# Designing a minibinder for a Maridesulfovibrio helix-turn-helix protein

The target is a helix-turn-helix domain-containing protein from Maridesulfovibrio.

Target sequence: METLFTNEDARKEFRAAVREAMAPVAEMALLNQRLSVDEAEAALLLGVSHNTLRNWRGQKRGPGYSKVGAKVVYEVSKIRKWLEANGKKTIGC

Starting binder: SNDEEEEEARDSAIVLLLIAEIYLIIEIYIDLDDPDGLKRALKEEAERLKKGPDSPLFKLLIEAVEKIIDILEEFIKKHKKKKKKKQ

Structure prediction before any mutation:
């Protein structure tokens, strides 16, 4: 007896539709769980260059960061808190 | 506040686990070749979620599950129509 799920094209189509329906909640939940970004991502979020971030690290300025070997990672929560502290002068949020 | 951030992080973690569970349910019923069983399982899951926390993420998850149920019903109807009309 043939049903919906014995058809390979129907299975693929159904799975794609499921992913599409789930995408908004999955994206929101993943955003809330995102803990860290690399230097390039941090630069984009902050609207500055890679060199600016490097200079800030050397000057002990800017958002908090961690090193894993040679790799620099920025915690999203620390970027947010740094923006709040420095944004109050310009944004008021 | 710290309490709000902690609650959001917890809700997000729980919702991600529930999303994974729902995908597992879907794959199980696909392997069983049982679309009507999947429909019943998803309806039960939606009802269980409605009894859970009243938060924005949980509301979005419930909406997604209800959409998936509607999609599944549409696919089941198409399959039945195709079979009958081609005879």
């Amino acid at each position: 007896m043939e049903t919906l799920f014995t058809n390979e094209d129907a299975r693929k189509e159904f799975r794609a539709a499921v992913r599409e329906a789930m995408a908004p909640v999955a994206e929101m939940a993943l955003l809330n769980q995102r803990l860290s970004v690399d230097e390039a991502e941090a630069a984009l979020l902050l609207g500055v260059s890679h060199n600016t971030l490097r200079n800030w690290r050397g000057q002990k300025r800017g958002p908090g960061y961690s090193k894993v070997g040679a790799k620099v990672v920025y915690e999203v929560s620390k970027i947010r808190k740094w923006l709040e502290a420095n944004g109050k002068k310009t944004i008021g949020c | 506040s710290n309490d709000e951030e902690e609650e959001e992080a917890r809700d997000s973690a729980i919702v991600l686990l529930l999303i994974a569970e729902i995908y597992l349910i879907i794959e199980i019923y696909i392997d069983l070749d049982d679309p009507d069983g999947l429909k019943r399982a998803l309806k039960e899951e939606a009802e269980r979620l409605k009894k859970g926390p009243d938060s924005p993420l949980f509301k979005l998850l419930i909406e997604a599950v209800e959409k998936i149920i509607d999609i599944l019903e549409e696919f089941i109807k198409k399959h039945k129509k195709k079979k009958k009309k081609k005879q």

Every structure here, and every gain, loss or tie in binding, is a computational estimate rather than a measurement.

## Helix 1 and the turn into helix 2

Is I22M+E27L+I76A, made in the starting binder, deleterious to binding of the target? Yes, it is predicted to be. In helix 1, binder E27 forms a salt bridge with target R15, whereas an uncharged leucine only grazes that arginine. Methionine at binder position 22 still rests against target M22, and position 76, in helix 3, is marginal with either side chain. The lost charge pair is a plausible cause, though three substitutions arrive together. The starting binder remains the current lead.

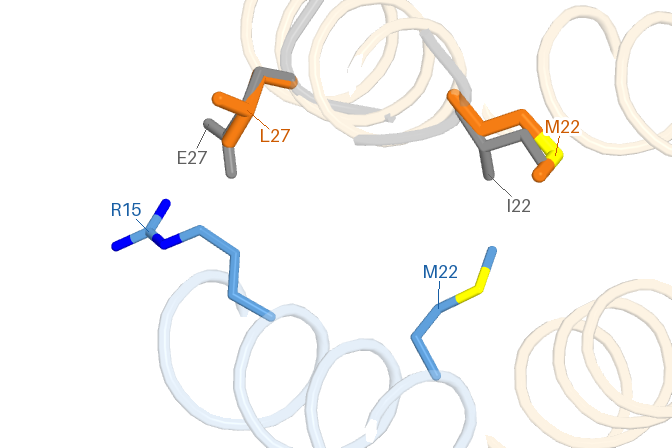
I22M and E27L beside target R15 and M22, with old side chains in gray, new ones in orange and target residues in blue. The close-ups each come from a single predicted structure, whose polar contacts are dashed; a bond that most other predictions lack is treated as absent in the text.

What is the verdict on Y29V+P35K+L61F: tighter, looser or the same binding? Looser, by prediction. Binder P35, in helix 2, lies against target L4 and F5. Lysine keeps only L4, and nearby binder L38 also loses F5. Position 29 hardly reaches the target either way, while phenylalanine at 61 adds target M22 to its contact with V25. Thinner cover over target F5 may be the cost, but no substitution is isolated, and none is kept.

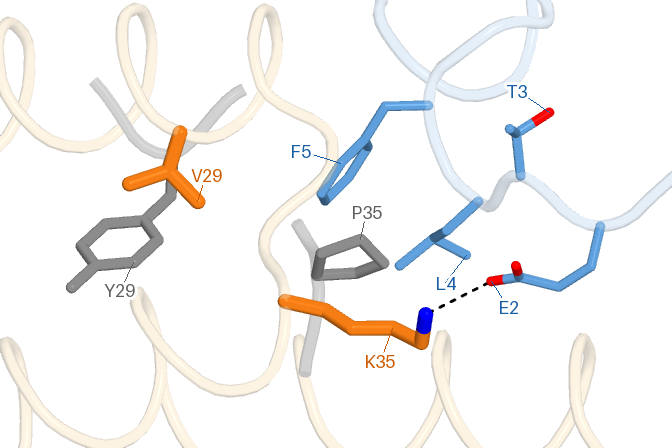
P35K and Y29V near target E2, T3, L4 and F5.

Does I19F+D34Y+P35T hurt or help binding? It hurts the modelled binding badly and is discarded. Phenylalanine at binder position 19 meets the same target residues as isoleucine, M22, V25 and A26, and threonine at 35 retains target L4 and F5. In the loop, D34 only brushes the target, and tyrosine finds no stable contact. Binder D33 trades its hydrogen bond to target T3 for bonds to the backbone of L4 and F5. These modest shifts do not explain so large a drop.

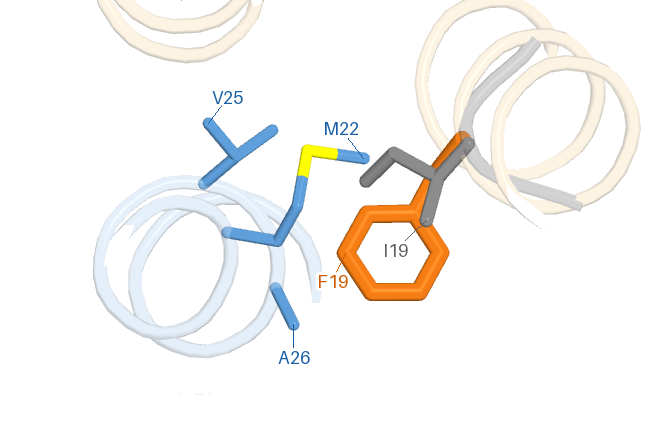
I19F against target M22, V25 and A26.

Could you tell me whether I22V is likely to hurt the interaction? No, the predicted interaction stays about the same. Valine is one carbon shorter than isoleucine but still reaches target M22, so that carbon appears dispensable. A tie does not displace the current lead.

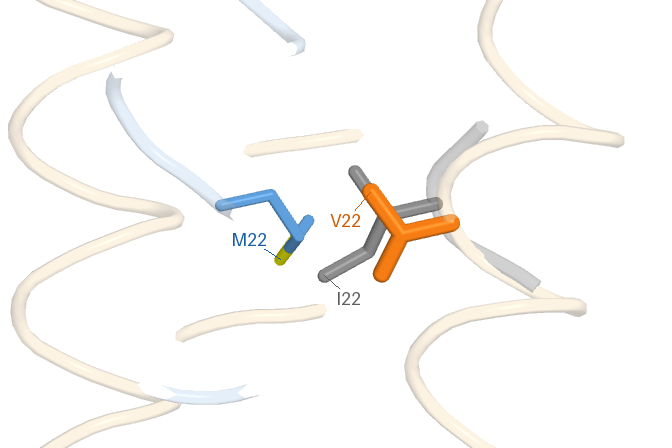
I22V next to target M22.

Is I19K deleterious? Yes, the predicted binding weakens. Binder I19 sits on a nonpolar patch made of target M22, V25 and A26. Lysine holds on to M22 and A26 but loses V25, as does binder L60, and the backbone hydrogen bond from binder A9 to target Q33 disappears. The likely trouble is a charged group brought to a greasy surface with no partner for it. Isoleucine stays.

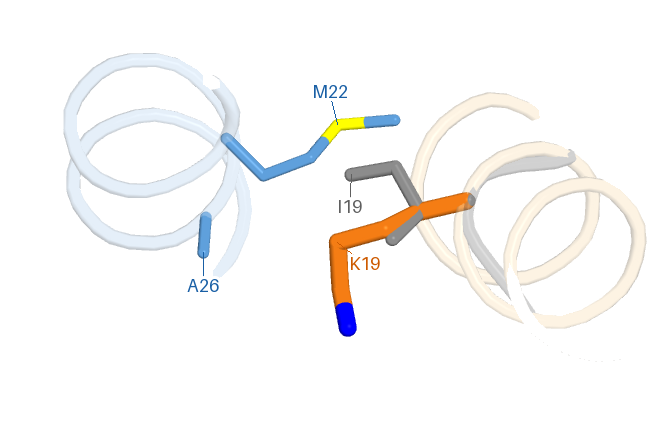
I19K with target M22 and A26.

Would A9G+I19L+L38P bind tighter, looser or the same? Far looser, according to the prediction, and the binder can no longer be placed reliably on the target. In the current lead, A9 hydrogen-bonds through its backbone to target Q33, I19 covers the patch around target V25, and L38 touches target F5 and F14. Proline inside a helix breaks its backbone hydrogen bonding, and glycine makes a helix floppier. Damage to the fold is therefore a reasonable guess, and the candidate is dropped.

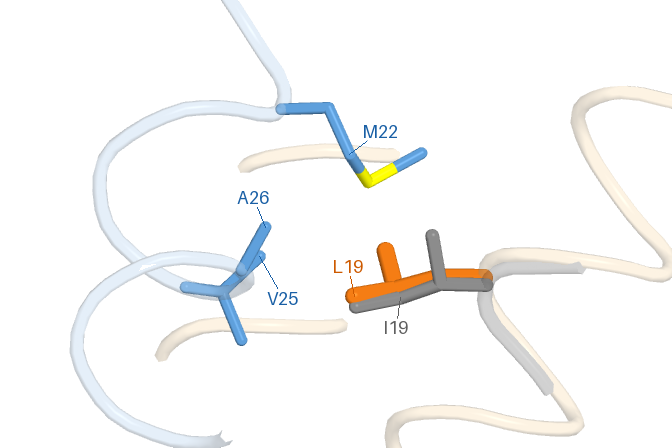
I19L beside target M22, V25 and A26, with the variant laid onto the earlier design's pose.

## Helix 3 and the neighbouring helices

Does F75M hurt or help? It helps the predicted binding. In helix 3, binder F75 lies against target L4, E13 and F14. Methionine keeps all three and also reaches target A10. Elsewhere, binder I26 gains target F14 as I71 loses it, L57 gains target V25, and L61 gains target M22. A flexible nonpolar chain probably follows this surface better than a rigid ring, letting the helices settle against the target. This candidate becomes the current lead.

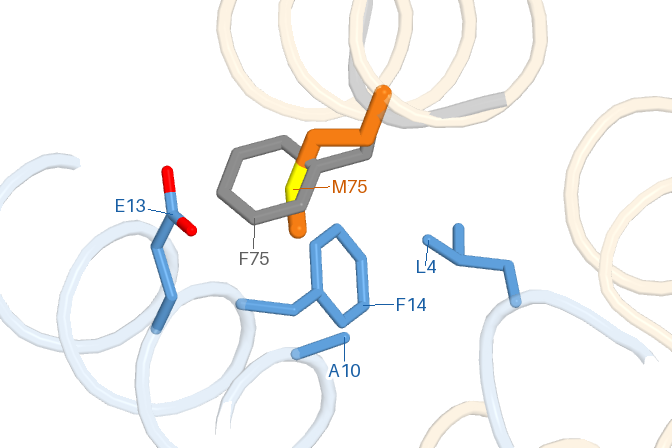
F75M among target L4, A10, E13 and F14.

Might K83Q hurt the interaction? No, binding is expected to stay about level. Near the end of helix 3, binder K83 only skims target M1 and E2. Glutamine makes a hydrogen bond to the backbone of E2, and binder H79 adds one to the backbone of target L4. Such bonds at an exposed edge compete with water, which may be why they bring no clear gain. The current lead keeps its lysine.

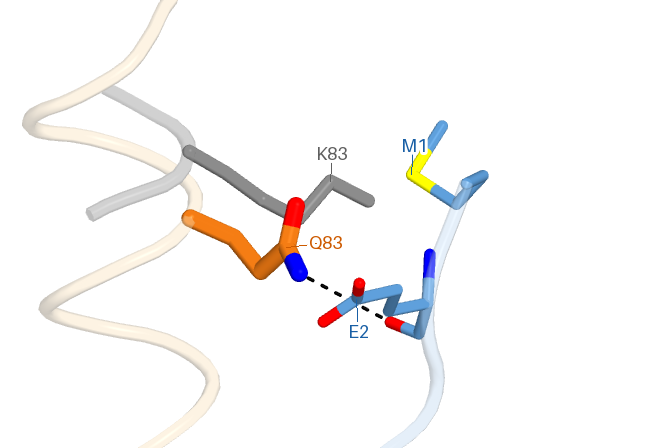
K83Q near target M1 and E2.

Is I22Y deleterious to binding? No, it is neutral in the prediction. Tyrosine touches target M22 just as isoleucine does, and new hydrogen bonds from binder E5 to target S77 and from binder H79 to the backbone of target E2 bring no net benefit. Since both a small valine and a large tyrosine are tolerated, binder position 22 seems to have room to spare. The substitution is not carried forward.

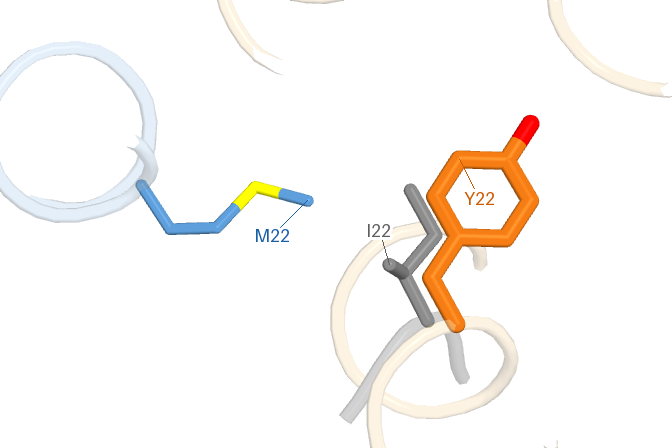
I22Y next to target M22.

What about L16V+M75Y+K83V: tighter, looser or unchanged? Much looser, as computed. In helix 1, binder L16 spans target A29, L30 and Q33, but the shorter valine reaches only A29. Tyrosine puts a ring back at position 75 and gives up target A10, while valine at 83 has no lasting contact. Packing thins at both ends of the interface, which could explain the drop, although the blame cannot be divided. The current lead stands.

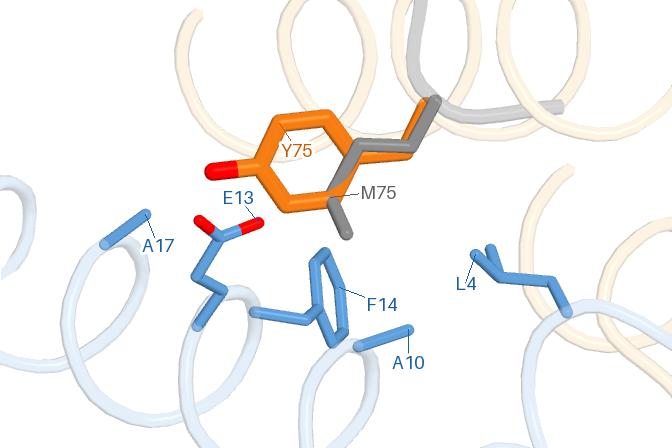
M75Y with target L4, A10, E13, F14 and A17.

Does I26L+P35V+A64Y help or hurt? It is predicted to hurt severely, leaving no trustworthy arrangement of the complex. In the current lead, binder I26 touches target F14 and V18, P35 touches target T3, L4 and F5, and A64 touches target M22. A tyrosine may simply not fit where helix 3 presents an alanine. However, this is also another unsuccessful candidate that replaces P35, always alongside other changes, so the cause stays open. All three are set aside.

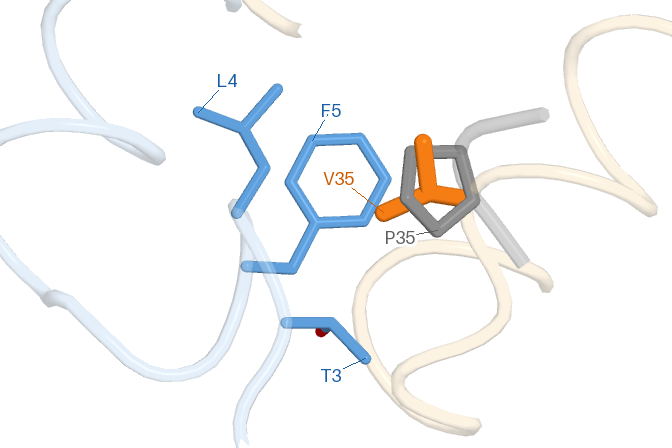
P35V beside target T3, L4 and F5.

Would you expect L72Y to harm the interaction? Yes, the modelled binding suffers. Binder L72, in helix 3, nestles against target F5 and F14. Tyrosine keeps both and adds target L4, but binder P35 loses L4 and F5. The larger side chain seems to crowd the proline off its site, and a new hydrogen bond from binder D33 to target T6 does not compensate. Leucine is retained.

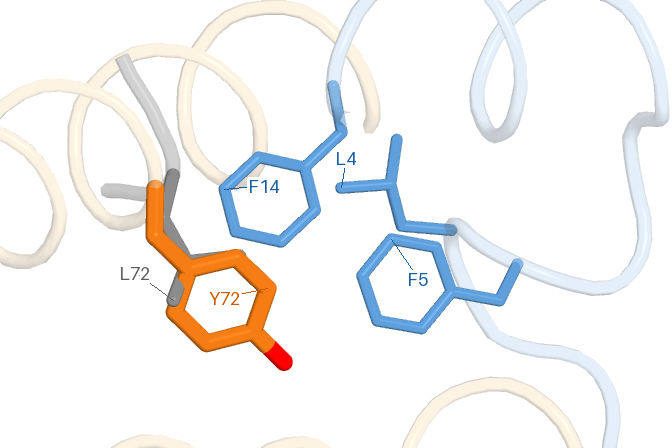
L72Y among target L4, F5 and F14.

## The nonpolar face and its rim

Is I19L deleterious on its own? No, it is predicted to be neutral. Leucine covers target M22, V25 and A26 as isoleucine does, although binder L57 and L60 slip off V25 and L61 off M22. Set beside the lysine result, this suggests that nonpolar character matters more here than branching. It also points toward A9G or L38P as the source of the earlier collapse. The current lead keeps I19.

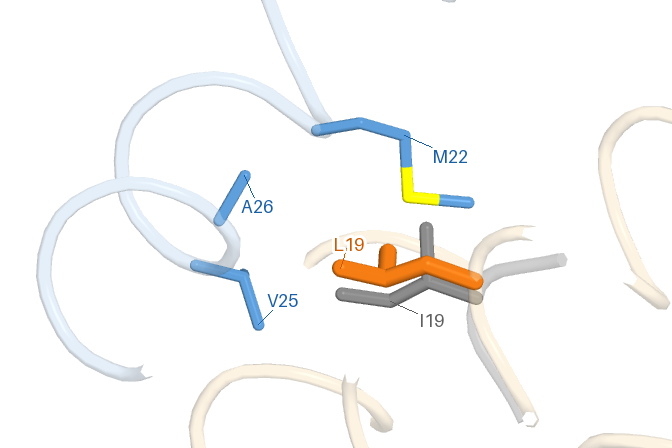
I19L against target M22, V25 and A26.

Does I76E make binding tighter, looser or the same? About the same, in the model. Isoleucine and glutamate both merely graze target L4, so the charge can presumably stay in water. A few contacts shift, including loss of the hydrogen bond from binder S12 to target N32, without a clear net effect. This tolerance hints that I76A was not the main problem in the first candidate. Glutamate is not adopted.

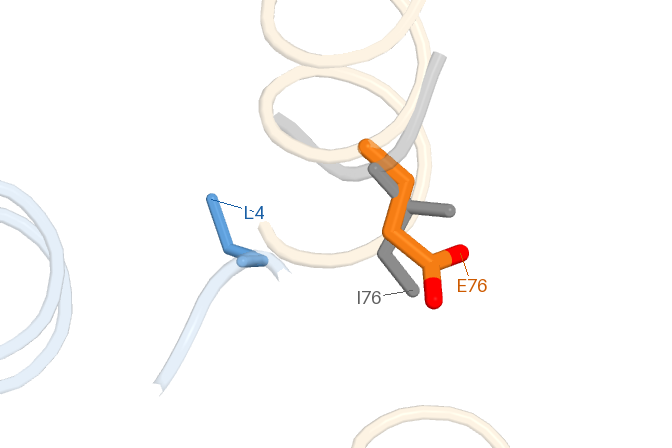
I76E near target L4.

Does V65I hurt or help? Neither, as far as the prediction goes. Binder position 65, in helix 3, hardly reaches target M22, and the extra carbon of isoleucine does not change that. With no new packing to offer, the candidate leaves the current lead in place.

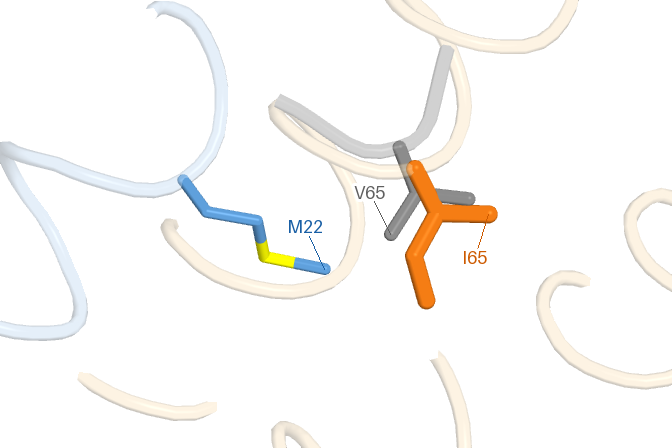
V65I near target M22.

Can you say whether E8R+D33G+L60M is likely to hurt the interaction? No, it is predicted to help. In helix 1, binder E8 only brushes target N32, whereas arginine lies against it. In the loop, D33 is only loosely in touch with the target in the current lead, while glycine makes a backbone hydrogen bond to target T3, perhaps because it lets the loop bend more freely. In helix 3, L60 touches only target V25, but the longer methionine spreads over P24, V25 and M28. Each substitution adds contact, so none can claim the credit alone. Together they become the current lead.

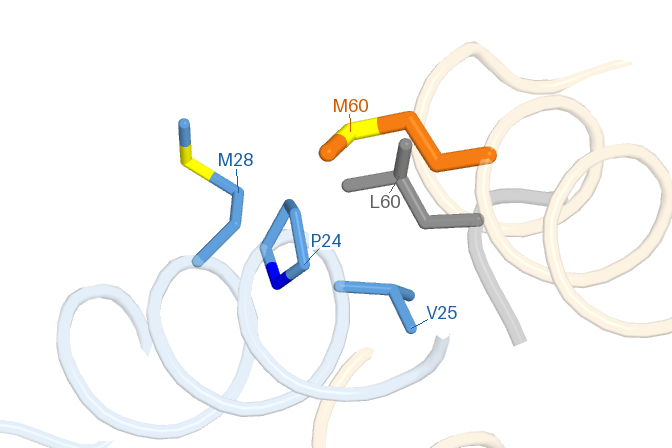
L60M against target P24, V25 and M28.

Is A9R deleterious to binding? No, its computed effect is neutral. The hydrogen bond from binder position 9 to target Q33 uses the backbone, so it survives the change of side chain. Arginine also leans on Q33, but this extra contact at the rim appears to be worth little. Alanine stays.

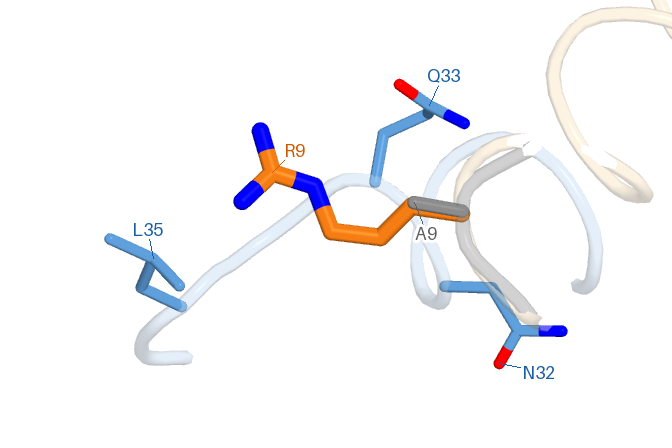
A9R with target N32, Q33 and L35.

## What this target wants from a binder

The best design carries E8R+D33G+L60M+F75M. It is predicted to bind far better than the starting binder, with a confidently modelled interface.

Final binder: SNDEEEERARDSAIVLLLIAEIYLIIEIYIDLGDPDGLKRALKEEAERLKKGPDSPLFKMLIEAVEKIIDILEEMIKKHKKKKKKKQ

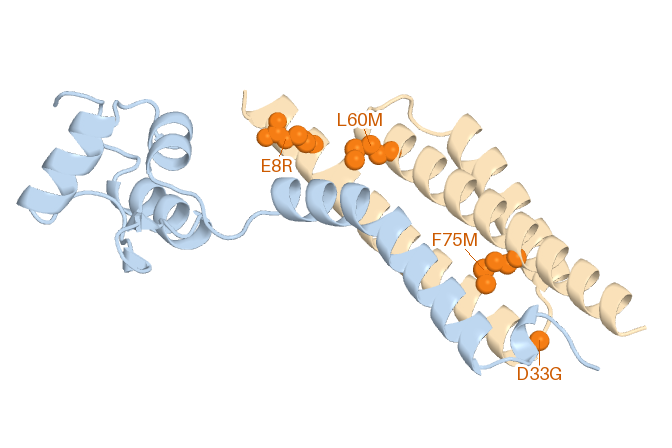
The final complex, with the target in pale blue, the binder in pale orange and side chains that differ from the start as orange spheres.

The predictions favor a long nonpolar face laid along the target from L4 to L30. At one end, binder I26, I30, P35, L38, I68, L72 and M75 gather around target L4, F5 and F14. Methionine is preferred to phenylalanine at 75, and leucine to tyrosine at 72. Further along, binder L16, I19, Y23, L57, M60, L61 and A64 cover the stretch from target V18 to L30. Position 19 suits an aliphatic side chain, either isoleucine or leucine.

Polar contacts border this face: binder E27 pairs with target R15, S12 bonds to target N32, and the backbone at 9 and 33 bonds to target Q33 and T3. R8, G33 and M60 are favored as a set. Binder positions 9, 22, 65, 76 and 83 each tolerate at least one substitution without a predicted gain.

The clearest things to avoid are lysine at 19 and tyrosine at 72. On weaker evidence, drawn from combined substitutions, the predictions also argue against removing the E27 salt bridge, shortening L16, replacing P35, enlarging A64 or putting helix-breaking residues at 9 and 38.